Biochemist: The target is ribonuclease PH from Cryobacterium, possibly just one domain: MNKRAVLKKIRDAAKARGLDYREVELTNHTGIVVGETRSTIGRHSEVAEGTARAFYKQFEKELGKGWWR

The starting antibody Fv, numbered sequentially along each chain, is: VH: QVQLVQSGAEVKKPGSSVKVSCKASGGSISSYSISWVRQAPGQGLEWMGWILPIFGKTNYAQKFQGRVIITADESSNTAYMELNSLKSEDTAVYYCAKGPDLFDSGYYVPHDDYLDIWGQGTMVTVSS VL: DIVLTQTPLSLPVSLGDQASISCRSSQSLSSSYAKKHFHWYLQKPGQSPKLLIYKGSNRYSGVPDRFSGSGSGTDFTLKISRVEAEDLGVYFCSQEDEGGTITFGAGTKLELK

Modelled complex:
């Protein structure tokens, strides 16, 4: 999957819920903050589907169970 | 304005450890990175590593990998640097310094590594 | 790791002189990365270092316009158009490599003749 598409999906879902979204560029990762949830993803443009799903799940507290489906 | 206030001078024996604190005021430590930089007497600056407390990420200089532990406690707004297995050549002033504020930008924050506010320094002397 | 070579290591001046300090990086990083991660600091006697120039050429808040930074690739220069007494001290360059390791130059001591 494309990393930009993964991140856009999170950003759009955060916007829809009135939540602040931050995208922080690190040396080898991109850091994402939504509300009180904070996580990182690798900098490569391609993301395995399992990695993307695991990443989406980390934001369930803020975005709802199964929100990415 | 952010200020970084460090713990006081320490005298240590070879083989021991030291833990220096760096307390931030005027803003949350989760809003920026904290680097540790040391300076031996009469010498230049040597970067040891950084922590980005908001993500719990650390990066250590190769020279210190395995001997340095950098941590942060958001509840006390304090970063720490622990250096183990001290030797006489570890005698130095240890500085903490912060990177730019992560939340002064829009939703995208570029990677910036410059160190804009520095603590006063902590002298650590290692002698037998 | 990057090695940053500063020249000169000592720069004796009279007040009012122009001063120029060079810093050369041992690694040829991408041109956009190299400058974005290159900075200058001043350490006055008995004080902590202070940021002067960030991202190669941007003066930090409160830094007088007599300080200017320039360069690209592996070669960077700090210039002081008219040295004042408050400018005396040790100047350090720094650069972060693409692996996230920060390196400082050995320093250039700006001192009175």
């Amino acid at each position: 999957m494309n990393k930009r598409a993964v991140l856009k999906k999170i950003r759009d879902a955060a916007k829809a819920r009135g939540l602040d979204y931050r995208e922080v560029e690190l040396t080898n990762h991109t850091g994402i903050v939504v509300g009180e949830t904070r996580s990182t993803i690798g900098r490569h443009s391609e993301v395995a589907e399992g990695t993307a799903r695991a990443f989406y799940k980390q934001f369930e507290k803020e975005l709802g169970k199964g929100w990415w489906r | 304005q952010v200020q970084l206030v460090q713990s006081g001078a320490e005298v240590k024996k070879p083989g021991s450890s030291v833990k220096v604190s760096c307390k931030a005021s005027g803003g949350s430590i989760s809003s920026y990175s904290i680097s540790w930089v040391r300076q031996a007497p009469g010498q230049g600056l040597e970067w040891m590593g950084w922590i980005l407390p908001i993500f719990g990420k650390t990066n250590y200089a190769q020279k210190f990998q395995g001997r340095v532990i950098i941590t942060a406690d958001e509840s006390s707004n304090t970063a720490y640097m622990e250096l183990n297995s001290l030797k006489s050549e570890d005698t130095a002033v240890y500085y903490c310094a912060k990177g730019p504020d992560l939340f002064d930008s829009g939703y995208y924050v570029p990677h910036d590594d410059y160190l804009d506010i520095w603590g006063q320094g902590t002298m650590v002397t290692v002698s037998s | 790791d990057i090695v940053l070579t500063q020249t000169p290591l000592s720069l004796p001046v009279s007040l009012g002189d122009q001063a120029s300090i060079s810093c050369r990086s041992s690694q040829s990083l991408s041109s956009s990365y190299a400058k974005k991660h290159f900075h200058w600091y001043l350490q006055k006697p008995g004080q902590s270092p202070k940021l002067l120039i960030y991202k190669g050429s941007n003066r930090y808040s409160g830094v007088p316009d007599r300080f200017s930074g320039s360069g690209s690739g592996t070669d960077f220069t700090l210039k002081i158009s008219r040295v004042e007494a408050e400018d005396l001290g040790v100047y350090f360059c720094s650069q972060e490599d693409e692996g996230g390791t920060i390196t400082f130059g050995a320093g250039t001591k700006l001192e009175l003749k």

Structural biologist: Every structure and binding outcome here comes from a model rather than a measurement.

Biochemist: The first round pairs heavy Y108->K with H111->F in CDR-H3. The tyrosine rests against target E23 and E25, while the histidine touches E25 and hydrogen-bonds to T27. Is that a step backward?

Structural biologist: No, a predicted step forward, and this becomes the working design. Heavy K108 contacts target E23, plausibly helped by their opposite charges. Heavy F111 meets target L26 and forms a backbone hydrogen bond with E25. Either substitution could be responsible.

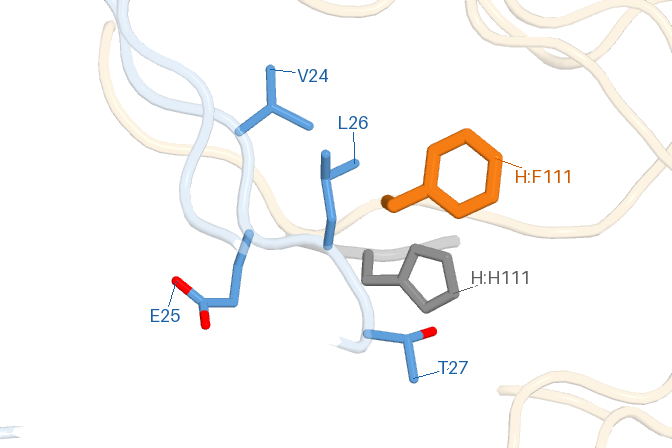
Heavy H111->F, with the old side chain gray, the new one orange, and target V24, E25, L26 and T27 blue. Only one of the repeated predictions is pictured each time, with dashes for its possible hydrogen bonds; the text counts only contacts that most of the models share.

Biochemist: Heavy I54, in CDR-H2, lies against target V33 and R38, and heavy F103, in CDR-H3, against R22 and V24. What is the net effect of I54->N with F103->W?

Structural biologist: A large predicted loss, so both are dropped. The model finds no reliable docking. Added polarity at 54 or bulk at 103 might disrupt the nonpolar packing.

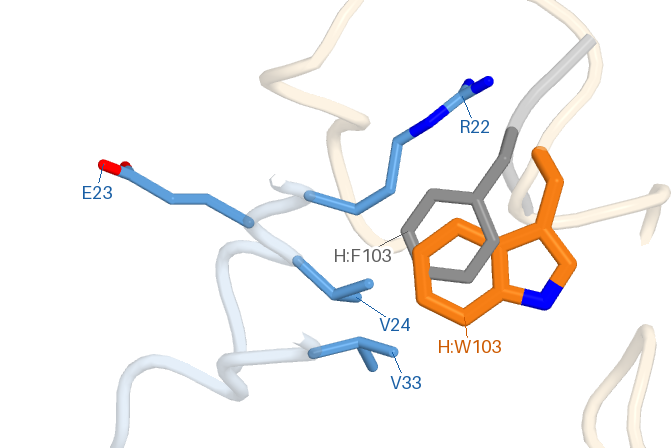
Heavy F103->W near target R22, E23, V24 and V33.

Biochemist: Heavy K108 contacts target E23. Is K108->M favorable?

Structural biologist: No, it is computed to be unfavorable, and lysine stays. Methionine only grazes E23, and CDR-H2 loses contacts with target I32 and V33. The two side chains are similar in length, suggesting that the charge matters.

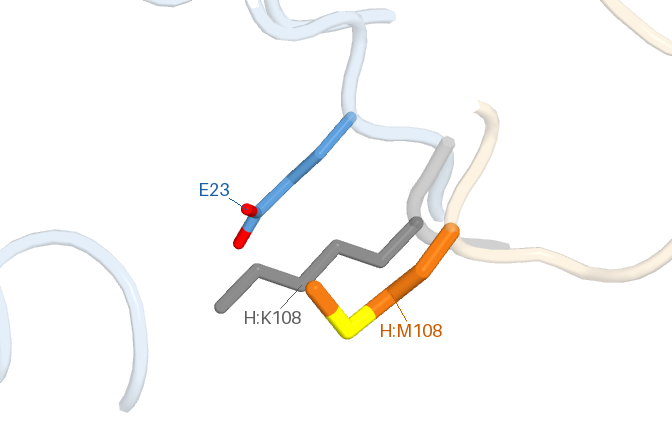
Heavy K108->M beside target E23.

Biochemist: Consider heavy F103->D with light G100->S. The phenylalanine covers target R22 and V24, and the CDR-L3 glycine brushes T27. Does the pair raise, lower or preserve binding?

Structural biologist: It lowers predicted binding sharply, leaving no trustworthy complex, and is discarded. Aspartate may suit the greasy valine poorly, but the serine could also be to blame.

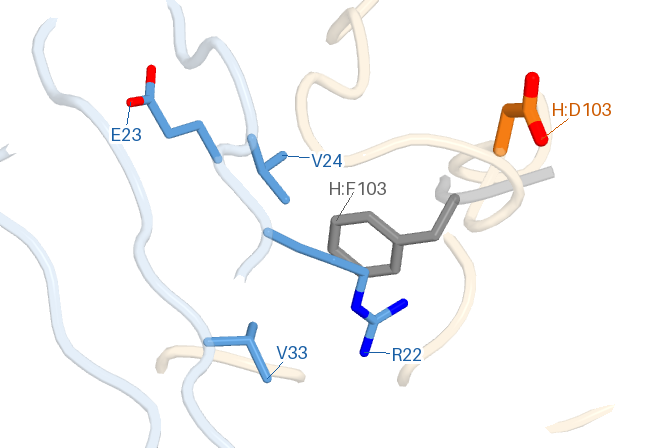
Heavy F103->D near target R22, E23, V24 and V33.

Biochemist: How does heavy K108->Y, restoring the original residue beside target E23, change affinity?

Structural biologist: It probably lowers it greatly, with no convincing modelled arrangement, so we keep lysine. Lost charge pairing may contribute, but the severity is unexplained, since the starting design docks with tyrosine here.

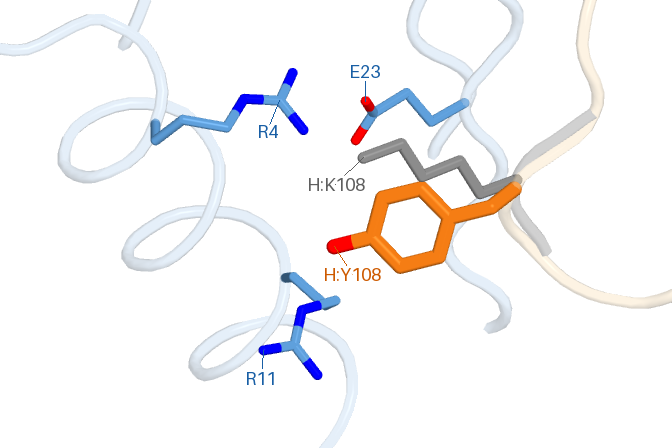
Heavy K108->Y with target R4, R11 and E23.

Biochemist: Heavy F111 leans on target L26 and bonds to the E25 backbone. Would F111->N be a step backward?

Structural biologist: Yes, predicted binding worsens, and phenylalanine remains. Asparagine merely skims target V24 and E25, without the backbone bond, and CDR-H2 loses contacts with I32 and H29. It may be too short to brace against the leucine.

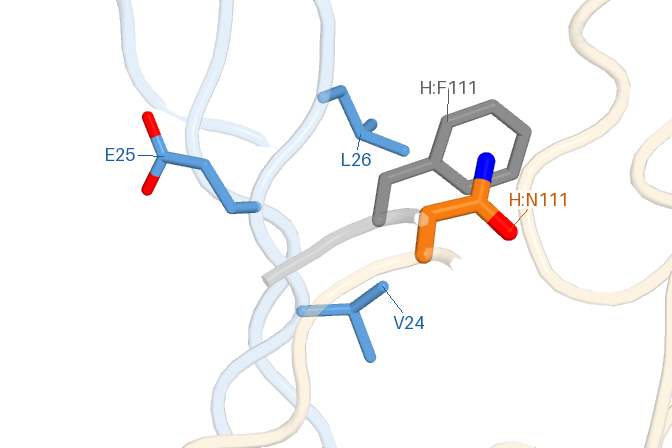
Heavy F111->N near target V24, E25 and L26.

Biochemist: This round combines heavy L52->V, F103->G and Y107->R with light G99->L. Heavy L52 touches target L26, and heavy F103 covers R22 and V24. Heavy Y107 lies against target R11 and Y21, hydrogen-bonding to R11 and the E23 backbone. Light G99 brushes target T27. What is the net effect?

Structural biologist: A net loss in modelled binding, so none is kept. Heavy V52 still reaches target L26, and light L99 grazes T27 and N28. Heavy G103 and R107 make only faint contact. Despite new contacts nearby, removing both rings is a plausible cause, though nothing isolates it.

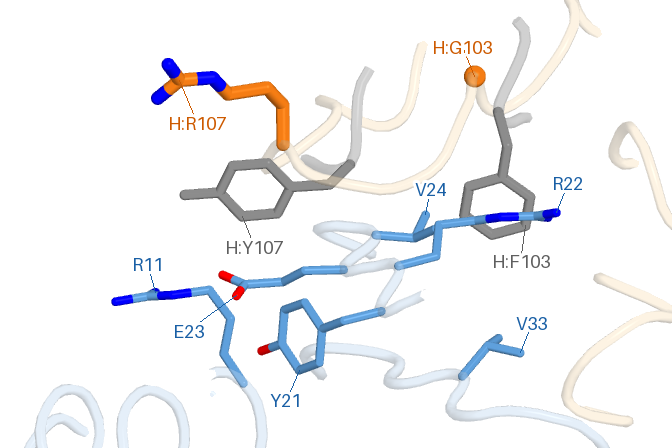
Heavy Y107->R and F103->G with target R11, Y21, R22, E23, V24 and V33.

Biochemist: Heavy F55, in CDR-H2, nestles among target V24, G31, I32, V33, R38, S39 and T40. Is F55->Y favorable?

Structural biologist: No, the prediction is strongly unfavorable, with no dependable docking, and we reject it. This snug site on the target's strands probably offers the added hydroxyl neither room nor a bonding partner.

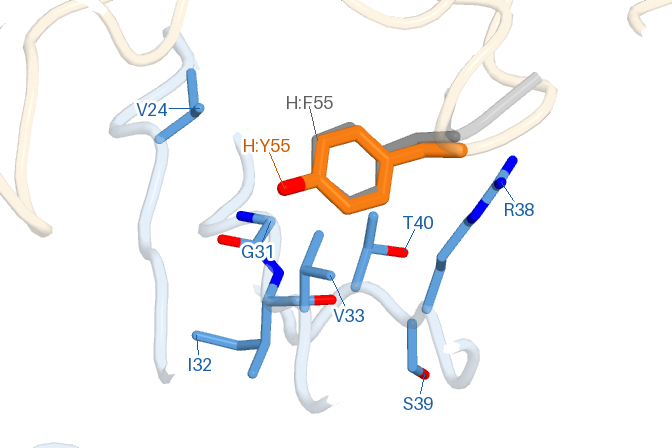
Heavy F55->Y among target V24, G31, I32, V33, R38, S39 and T40.

Biochemist: Consider heavy Y107->W, where tyrosine contacts target R11 and Y21 and hydrogen-bonds to R11 and the E23 backbone. What happens to binding?

Structural biologist: Predicted binding rises, and tryptophan joins the working design. The hydrogen bond to R11 goes, but the other contacts persist and the residue now also presses against E23. The broader ring likely compensates by covering more of the arginine and its neighbors.

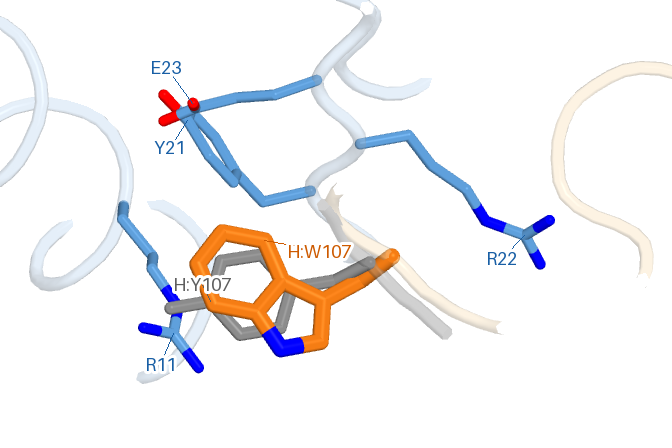
Heavy Y107->W beside target R11, Y21, R22 and E23.

Biochemist: Heavy P110 has only a glancing contact with target E25. How does P110->T change affinity?

Structural biologist: The model suggests it raises it, and we carry it forward. Threonine only brushes target V24 and E25, so contacts don't explain the gain. Removing proline's constraint may let CDR-H3 settle along the target strand.

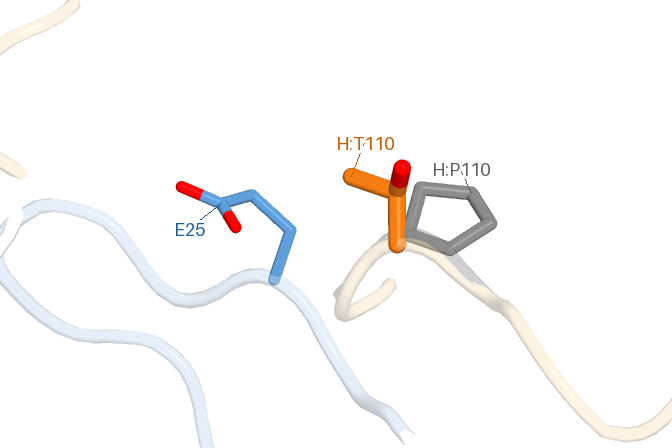
Heavy P110->T near target E25.

Biochemist: Now take heavy L52->V, I54->L and K57->L with light E96->M. Heavy L52 touches target L26, and heavy I54 touches V33 and R38. Heavy K57 contacts target H29 and T40, hydrogen-bonding to H29, while light E96 grazes T27. A step backward?

Structural biologist: No, a computed step forward, and all four enter the working design. Heavy V52 eases off target L26, which heavy F55 now reaches. Heavy L54 leaves target V33 but contacts R38 and bonds to it through the backbone. Heavy L57 keeps both neighbors without the hydrogen bond. Light M96 settles against target T27, and light G99 gains a backbone bond to N28. Better nonpolar fit may help, but no single substitution can be credited.

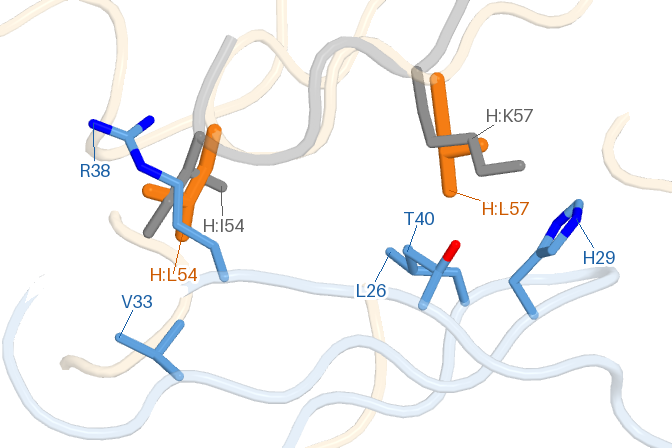
Heavy K57->L and I54->L with target L26, H29, V33, R38 and T40.

Biochemist: Light G99 hydrogen-bonds through its backbone to target N28. What is the net effect of G99->R?

Structural biologist: Essentially none is predicted, so glycine stays. The bond survives, presumably because it needs no particular side chain, and heavy L54 gains contact with target V33.

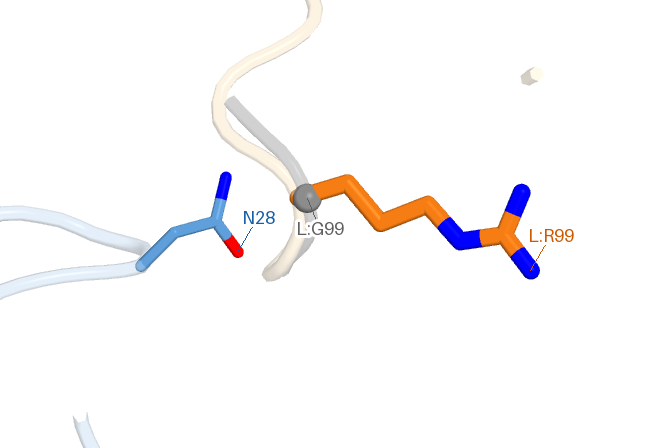
Light G99->R beside target N28.

Biochemist: Next come heavy F55->S, F103->N and T110->G with light G100->L. Heavy F55 fills its site between target V24, L26 and T40, and heavy F103 covers R22, E23 and V24. Heavy T110 skims target V24 and E25, and light G100 skims T27. Is the combination favorable?

Structural biologist: No, it is predicted to be highly unfavorable and is set aside. No credible complex emerges. Replacing two rings with small polar groups probably strips away much of the packing, although the other substitutions may contribute.

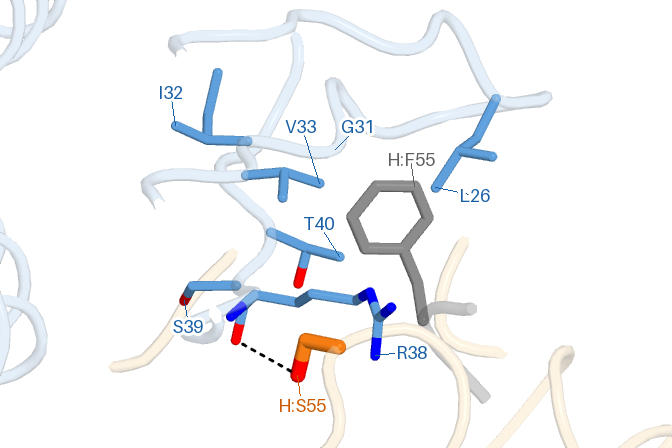
Heavy F55->S among target L26, G31, I32, V33, R38, S39 and T40.

Biochemist: Consider heavy L57->R, where leucine rests on target H29 and T40. Does it raise, lower or preserve binding?

Structural biologist: It roughly preserves computed binding, and we retain leucine. Arginine keeps both contacts, hydrogen-bonds to both residues and reaches target L26. Those bonds may only repay the cost of pulling a charged group from water.

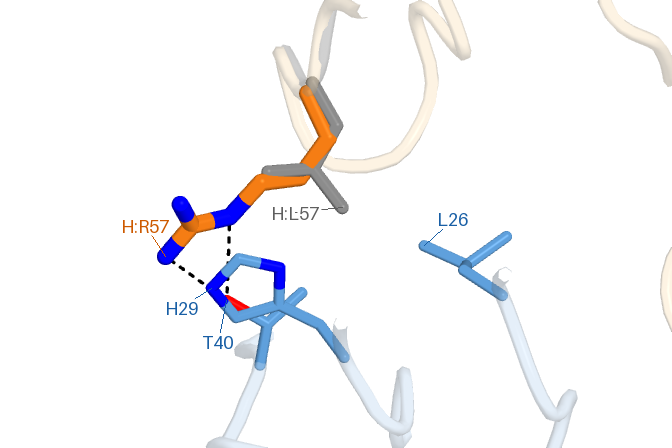
Heavy L57->R near target L26, H29 and T40.

Biochemist: How does heavy F111->R change affinity, given phenylalanine's contact with target L26 and backbone bond to E25?

Structural biologist: It probably leaves predicted affinity unchanged, so phenylalanine stays. Arginine maintains both interactions. Heavy V52, L57 and T110 gain contacts, while light M96 loses its hold on target T27. Arginine's long carbon stem apparently stands in for the ring, as short asparagine cannot.

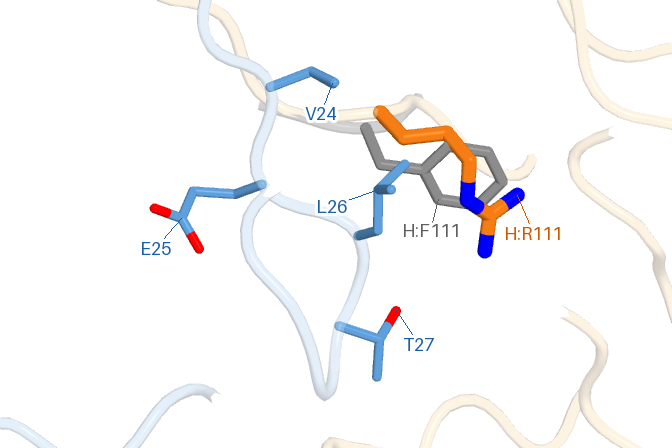
Heavy F111->R near target V24, E25, L26 and T27.

Biochemist: Which design is best overall?

Structural biologist: The one carrying heavy L52->V, I54->L, K57->L, Y107->W, Y108->K, P110->T and H111->F with light E96->M. It is predicted to bind far better than the start, with a confidently modelled interface: VH: QVQLVQSGAEVKKPGSSVKVSCKASGGSISSYSISWVRQAPGQGLEWMGWIVPLFGLTNYAQKFQGRVIITADESSNTAYMELNSLKSEDTAVYYCAKGPDLFDSGWKVTFDDYLDIWGQGTMVTVSS VL: DIVLTQTPLSLPVSLGDQASISCRSSQSLSSSYAKKHFHWYLQKPGQSPKLLIYKGSNRYSGVPDRFSGSGSGTDFTLKISRVEAEDLGVYFCSQMDEGGTITFGAGTKLELK

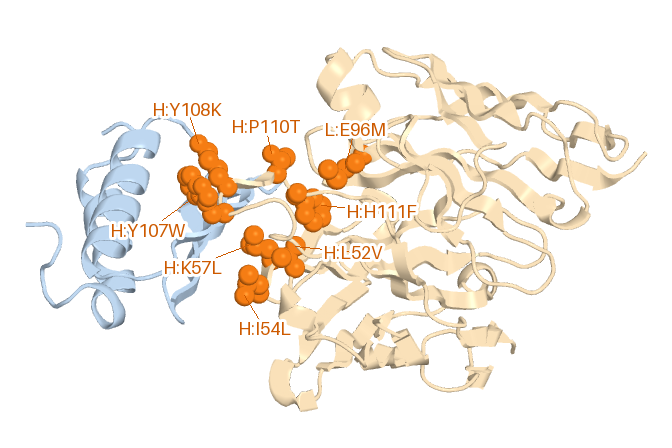
The whole final complex, with the target pale blue, the binder pale orange, and side chains that differ from the start as orange spheres.

Biochemist: What does this target want from a binder?

Structural biologist: The predictions favor a CDR-H3 that pairs with the target strand, with heavy 107, 109 and 111 making backbone bonds to target E23 and E25. Along it they favor tryptophan at heavy 107 over target R11 and Y21, lysine at 108 beside E23, threonine over proline at 110, and a large side chain at 111 against L26.

In CDR-H2, they favor phenylalanine at heavy 55, flanked by leucine at 54 and leucine or arginine at 57. Heavy framework E74 forms a salt bridge with target R38, and light M96 and G99 meet the target loop at T27 and N28.

Keeping heavy F103 looks prudent, though it is never changed alone. The predictions argue against a hydroxyl on the ring at heavy 55, losing the positive charge at 108, and a short polar residue at 111.